Fitting an antibody to an acidic toxin surface

A surface crowded with aspartate and glutamate is awkward to bind, because carboxylates hold water tightly and a partner must repay the cost of displacing it. The site studied here, on a toxin from Actinomycetota, posed that problem across its strands and loops. The binder was an antibody Fv with a heavy chain (HC) and a light chain (LC). All structures and outcomes were computed, and none was confirmed by experiment.

Target sequence: MEIRSSARKHGVSDADMRHAVEYAVHEGEIDDDAPWRVLYLGPDTAGNLLEVITVEDDDGDEVVIHAMKMRPKYFPLLARGR

Starting Fv: VH: QVQLQESGPGLVKPSETLSLTCTVSGFLATNPRLHWVRQAPGKGLEWLGVITRSEKTDYNTPFTSRLTISVDTSKNQFSLKLSSVTAADTAVYYCARNKLPTIFHWGQGTLVTVSS VL: EIVLTQSPDFQSVTPKEKVTITCRASQSVSNKLHWYQQKPDQSPKLLIKHISKSLSGIPSRFSGSGSGTDFTLTINSLEAEDAATYYCQQNDETPYTFGQGTKLEIK

This is the structural model for those sequences.
């Protein structure tokens, strides 16, 4: 899984991004018109929830383009996973 | 982690409506892009249609007049209804969800026989 | 609609031999060509995505190649557990379509 420089702008380490994707408690599409874009909600290595967005690039590889501390707008998605 | 299970009657009479339910379990925060695929005995896979995250549907051309795919998000249950069935609709029916880039998680399938 | 035509329909193969299965699309599907394996009485399983990218846990003897309209699944050194039906599938446009399948049996 590749990580684009834009994904690092909020100070999340590559290791924390990979951890959040691997142990995600939510994985899903966020836009019908962009099914190649996926939202992950999962813990960093310290257990703090992150929001991580990936895209499929032209070669078919999944690339992280966004990562930051999970925003409150995503709290309802965690309740659905129950 | 994600699991899909088809359920419904195994026998349907000709001219009646075939009705199946797919229950999705595991941690899904939004409606999956969910497909229905069937396989007649001894034959290949046939894509029937899809329902998107926002509940938009797209059906394979031969089925546009007979097929309805829907979802009850409160129960994580997807439905397939195929009206006016004939013996040609005898098949194993699969529900399957998308995971980048394509159809990835499959239910175990359920055989539906159309017979008098 | 995009028609996918596989060849051969059926092949009886000796273990350890190389197997080649072809898939031809009626129009370009770009890199949106995927391969599934279906063992008897089981659901299909995604083997290879985007022509040549193997899924996690798939044995290295499986490989894919091709471009545009002509695609190949190769099994280098066939094993008995590889007896199955193989399907190519495109998701470049709806309706999504599968090839008619290639059944492999072990001699």
């Amino acid at each position: 899984m590749e990580i684009r420089s834009s994904a690092r702008k909020h100070g999340v380490s590559d290791a924390d991004m990979r951890h959040a994707v691997e142990y995600a408690v939510h994985e899903g599409e966020i836009d019908d018109d962009a099914p190649w874009r996926v939202l992950y909600l999962g813990p960093d290595t310290a257990g703090n929830l992150l929001e991580v967005i990936t895209v499929e690039d032209d070669d078919g590889d999944e690339v992280v383009i966004h990562a930051m501390k999970m925003r409150p707008k995503y709290f309802p998605l965690l309740a659905r996973g129950r | 982690q994600v699991q899909l299970q088809e359920s419904g009657p195994g026998l349907v009479k000709p001219s009646e409506t075939l009705s199946l339910t797919c229950t999705v379990s595991g941690f899904l925060a939004t409606n999956p892009r969910l497909h229905w695929v069937r396989q007649a005995p001894g034959k290949g896979l046939e894509w029937l249609g899809v329902i998107t995250r926002s509940e938009k549907t797209d059906y394979n051309t031969p089925f546009t007049s007979r097929l309805t795919i829907s979802v009850d998000t409160s129960k994580n249950q997807f439905s397939l209804k195929l009206s006016s069935v004939t013996a040609a609709d005898t098949a194993v029916y699969y529900c399957a969800r998308n995971k980048l880039p394509t159809i990835f998680h499959w239910g175990q399938g359920t055989l539906v026989t159309v017979s008098s | 609609e995009i028609v996918l035509t596989q060849s051969p329909d059926f092949q009886s193969v000796t273990p350890k031999e190389k197997v080649t299965i072809t898939c031809r699309a009626s129009q370009s599907v770009s890199n949106k060509l995927h391969w599934y394996q279906q063992k008897p009485d089981q659901s299909p399983k995604l083997l290879i995505k985007h022509i040549s990218k193997s899924l996690s846990g798939i044995p290295s003897r499986f490989s894919g190649s091709g471009s545009g309209t002509d695609f190949t699944l190769t099994i280098n050194s066939l094993e008995a557990e590889d007896a199955a039906t193989y399907y190519c599938q495109q998701n470049d446009e709806t309706p999504y379509t599968f090839g008619q399948g290639t059944k492999l049996e072990i001699k």

Numbering ran sequentially along each chain, without an antibody scheme. Each mutant was made from, and compared with, the best design so far, called the template.

The first change, HC S54N in CDR-H2, was predicted to weaken binding. The serine had hydrogen-bonded to target D32 through both backbone and side chain. The longer asparagine may have fitted that arrangement poorly, but the mutant could not be placed reliably on the toxin.

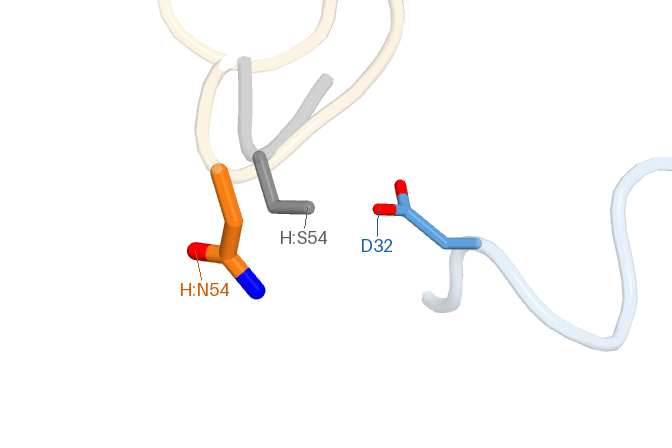
HC S54N is overlaid on the template's pose near target D32, with the old side chain gray, the new one orange and target residues blue. Only one of the repeated predictions is pictured each time, with dashes for its possible hydrogen bonds; only those that persist from model to model count as bonds in the text.

HC S54R also lowered predicted affinity. Arginine could in principle have paired with target D32, yet no dependable pose emerged. Both replacements were larger than serine, suggesting that size mattered more here than charge.

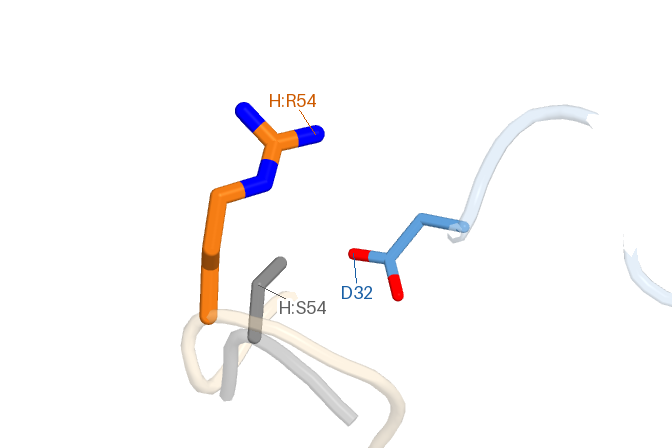
HC S54R is overlaid on the template's pose beside target D32.

With HC A29I, in CDR-H1, binding was expected to weaken. The alanine had rested against L77 in a target helix. A branched isoleucine might have crowded that spot, although its contacts remained uncertain.

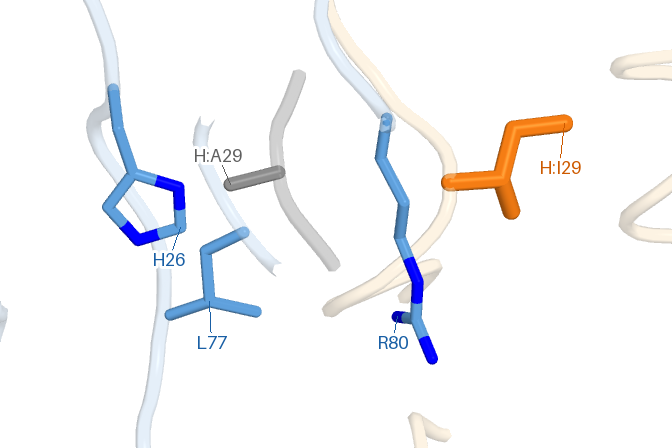
HC A29I is overlaid on the template's pose near target H26, L77 and R80.

Combining HC A29M, HC R53K and LC H50L gave weaker predicted binding. In the template, HC A29 touched target L77, HC R53 lay against target I30, and LC H50 hydrogen-bonded to target E56 while touching G60. A leucine side chain could not make that bond, but with simultaneous changes and an unresolved pose, none could be blamed individually.

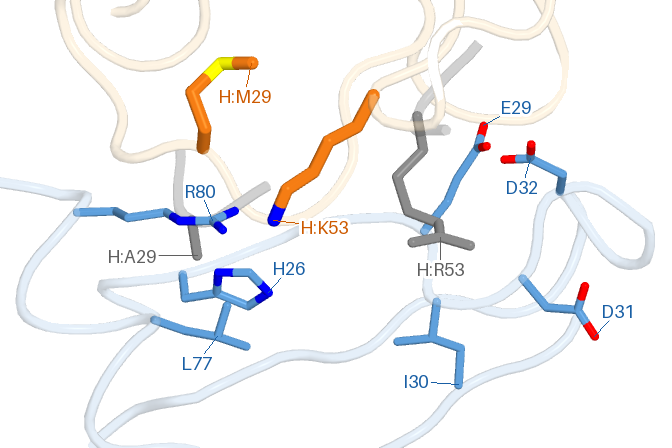
HC R53K and A29M are overlaid on the template's pose near target I30, D32, L77 and R80.

The mutant carrying HC T52H, K99H and L100R was likewise predicted to bind less tightly. It replaced a threonine bonded to target D32, a lysine touching target E27, and a leucine nestled against target W36, V38 and E56. Putting a charge in the leucine's partly hydrophobic niche may have been costly, but the changes were not separated and the pose was doubtful.

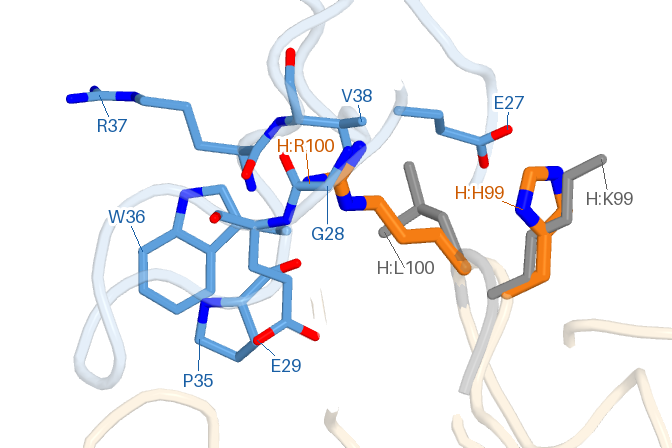
HC L100R and K99H are overlaid on the template's pose near target E27, W36 and V38.

HC P101R, in CDR-H3, was predicted to strengthen binding greatly. Proline had only grazed target E56. Arginine formed a salt bridge with E56, lay against it and W36, and hydrogen-bonded to the target backbone at E56 and D57. Its reach and charged, donor-rich tip probably suited this mixture of aromatic ring, carboxylate and carbonyls. Elsewhere, LC K49 gained bonds to target E56 and G60, and HC R53 reached target E29. This mutant became the template.

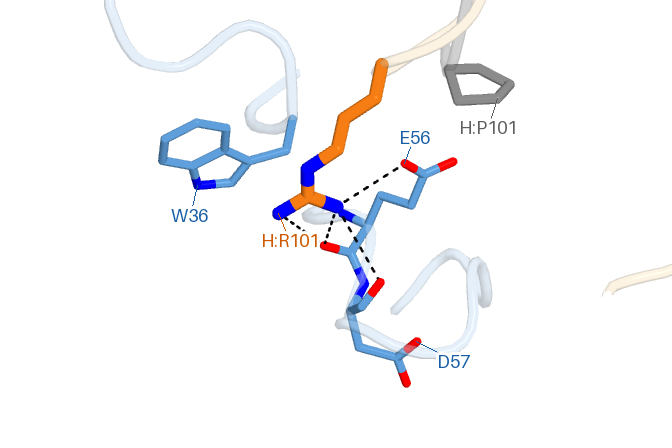
HC P101R is shown with target W36, E56 and D57.

Modelled affinity fell with LC N31D, in CDR-L1. The asparagine had hydrogen-bonded to the backbone of target D58, whereas aspartate found no lasting partner, plausibly because the acidic loop repelled it. HC F27 and L28 gained contacts, but HC L100, HC R101 and LC H50 each lost part of their hold.

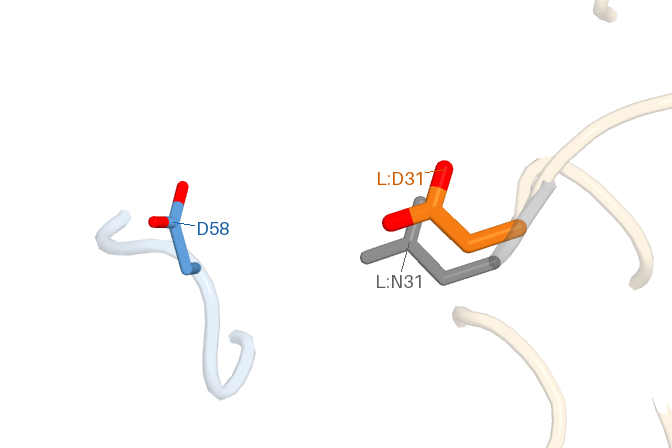
LC N31D is shown beside target D58.

HC N31S, in CDR-H1, was predicted to weaken binding sharply. The asparagine had made no persistent contact, and serine added a hydrogen bond to the backbone of target E29, while HC F27 reached target A24. However, HC A29 let go of target L77 and R80, and HC R97 lost its salt bridge to target E27. Those losses apparently outweighed the gains.

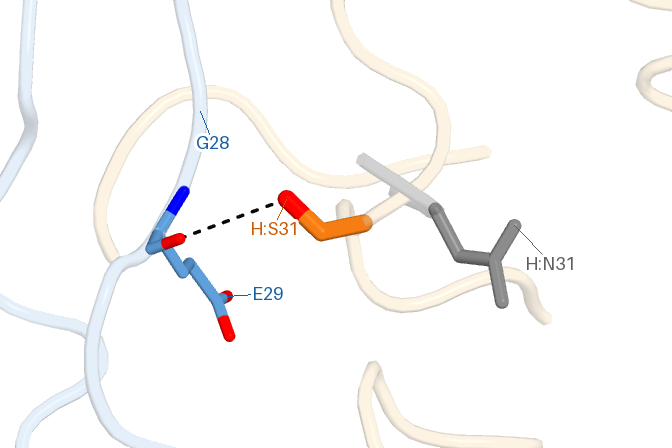
HC N31S is shown with target G28 and E29.

Together, HC N31S, P32H and K99R strengthened predicted binding. None of the old residues had engaged the toxin steadily. Now HC S31 bonded backbone to backbone with target E29, HC H32 leaned on target E27 and bonded to its backbone, and HC R99 formed salt bridges with target E27 and E62 and a hydrogen bond to Y40. HC A29 again lost its contacts, but HC L28 met target R80 and the HC R33 backbone bonded to target E29. Since N31S alone had fared badly, the gain presumably required one or both of its companions. All three passed into the template.

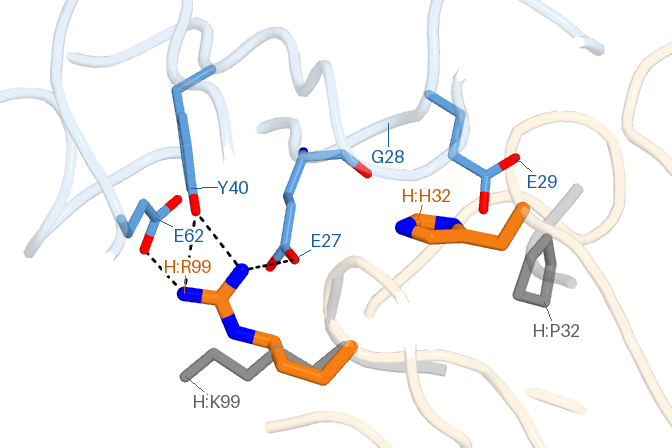
HC K99R and P32H are shown with target E27, E29, Y40 and E62.

A large loss of predicted affinity followed LC K53N, in CDR-L2. Lysine had lain against target G60 and formed a salt bridge with D61, whereas asparagine offered only a hydrogen bond to D61. Bonds from HC T52 to target D32 and from HC R101 to the target E56 backbone also disappeared, hinting that the lysine steadied the wider interface.

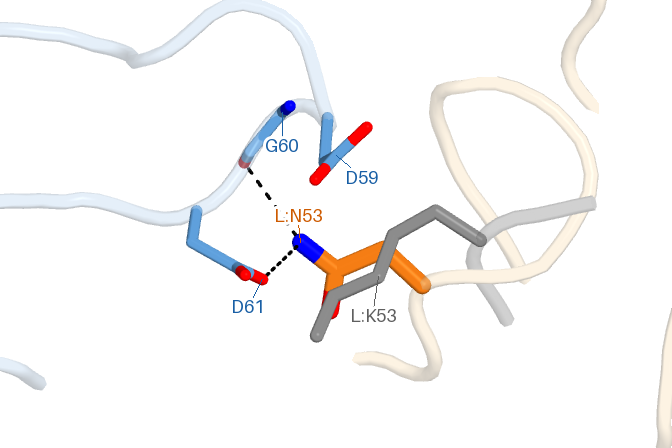
LC K53N is shown with target D59, G60 and D61.

HC S31K was predicted to weaken binding severely. The backbone bond to target E29 survived, and lysine added no salt bridge, while LC K49 and K53 lost their packing against target G60. These modest differences did not explain so large an effect.

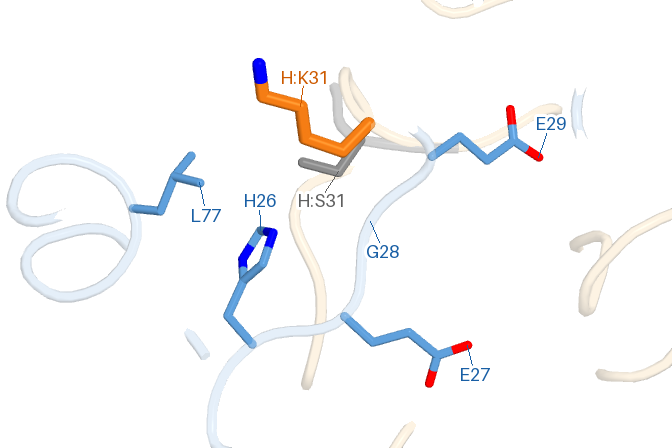
HC S31K is shown with target H26, E27, E29 and L77.

Predicted binding grew stronger with HC R53I, in CDR-H2. Arginine had touched target E29 and I30 and bonded to the E29 backbone. Isoleucine gave up that bond but extended the packing to target D31, and its own backbone bonded to target D32. A compact, branched side chain may have let the loops settle together more closely. The change joined the template.

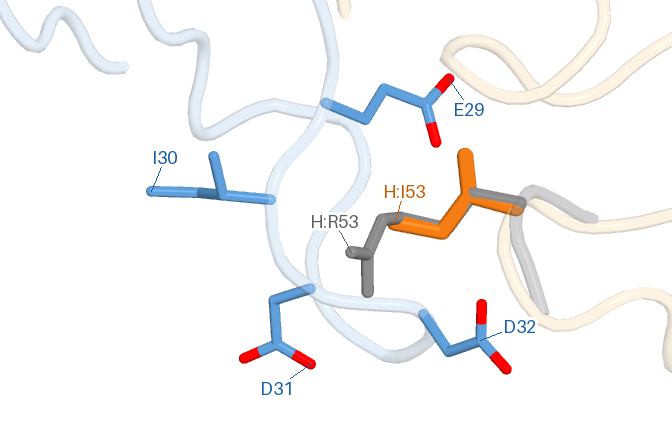
HC R53I is shown with target E29, I30, D31 and D32.

HC R33P, in CDR-H1, drastically reduced computed affinity. Arginine had held target E29 through a salt bridge and a backbone hydrogen bond, lain against E29 and P35, and bonded to the D32 backbone. Proline merely brushed target E27, and the Fv adopted a different pose. Lacking both a charge and a backbone NH, proline probably removed an anchor.

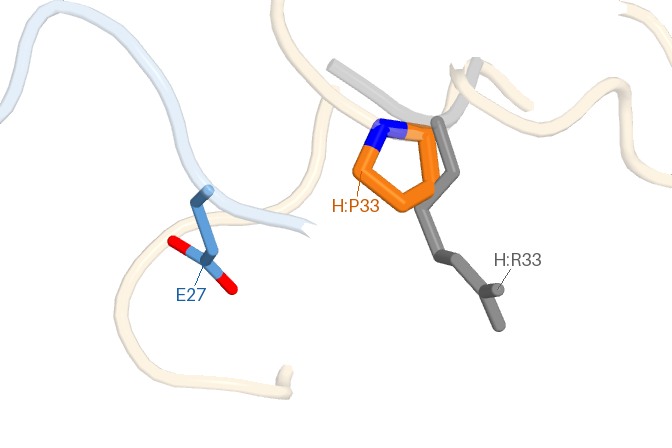
HC R33P is shown near target E27, with the template overlaid on the mutant's pose.

LC K53T was expected to weaken binding. Threonine traded the lysine's contacts with target G60 and D61 for a hydrogen bond to the D59 backbone. Contacts shifted around HC H32 and R33, and HC R101 again lost its bond to the target E56 backbone. As with asparagine, a short neutral side chain seemed a poor substitute for a long cationic one.

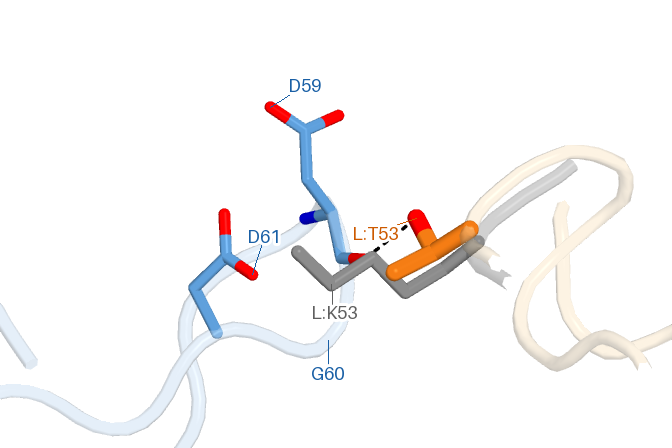
LC K53T is shown with target D59, G60 and D61.

For HC R33L, the prediction was weaker binding. Leucine kept the backbone bond to target E29 and found W36, but lost the salt bridge and the contacts with target D32 and P35. The new hydrophobic contact evidently did not compensate.

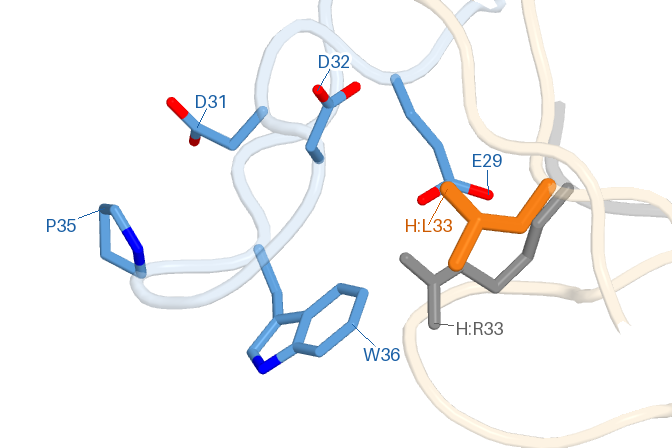
HC R33L is shown with target E29, D32, P35 and W36.

HC R33K also reduced modelled affinity. Despite its positive charge, lysine retained only the backbone bond to target E29. Taken together, the replacements suggested that the backbone NH helped set the pose, while arginine's broad guanidinium group made contacts that charge alone could not.

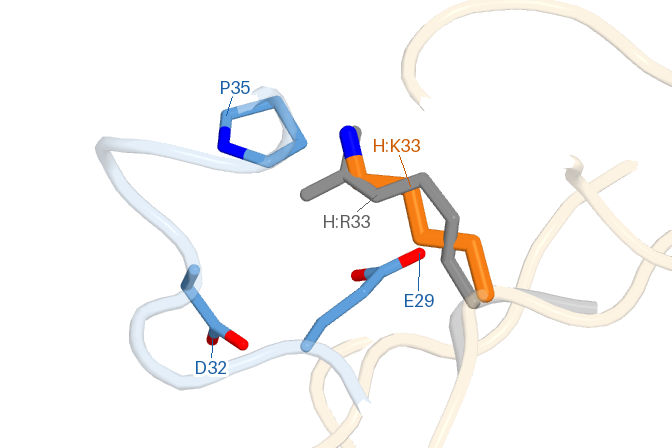
HC R33K is shown with target E29, D32 and P35.

The best design overall carried HC N31S, P32H, R53I, K99R and P101R, with the LC unchanged. It was predicted to bind far more strongly than the start, through a confidently modelled interface.

Final Fv: VH: QVQLQESGPGLVKPSETLSLTCTVSGFLATSHRLHWVRQAPGKGLEWLGVITISEKTDYNTPFTSRLTISVDTSKNQFSLKLSSVTAADTAVYYCARNRLRTIFHWGQGTLVTVSS VL: EIVLTQSPDFQSVTPKEKVTITCRASQSVSNKLHWYQQKPDQSPKLLIKHISKSLSGIPSRFSGSGSGTDFTLTINSLEAEDAATYYCQQNDETPYTFGQGTKLEIK

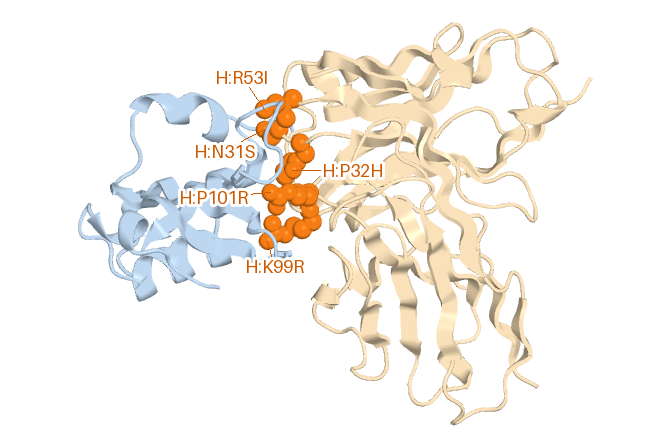
The final complex is shown with the target pale blue, the binder pale orange and the side chains that differ from the start as orange spheres.

The predictions favored long cationic side chains where they reached target carboxylates: HC R33 at E29, HC R101 at E56, LC K53 at D61 and, within a combined change, HC R99 at E27 and E62. HC R97 and LC K49 added further salt bridges. Elsewhere they favored close fit, with HC S31 and H32 jointly following the target strand from E27 to E29, the small hydroxyl-bearing HC T52 and S54 holding target D32, and hydrophobic HC I53 and L100 against target I30 and V38, respectively. They disfavored an acid at LC 31, short neutral residues at LC 53, replacements for HC R33, especially proline, and, with less structural support, extra bulk at HC 29 or 54. Adding positive charge at HC 31 or 54 lowered predicted affinity, so even on this acidic surface, charge appeared to help only where geometry gave it a partner.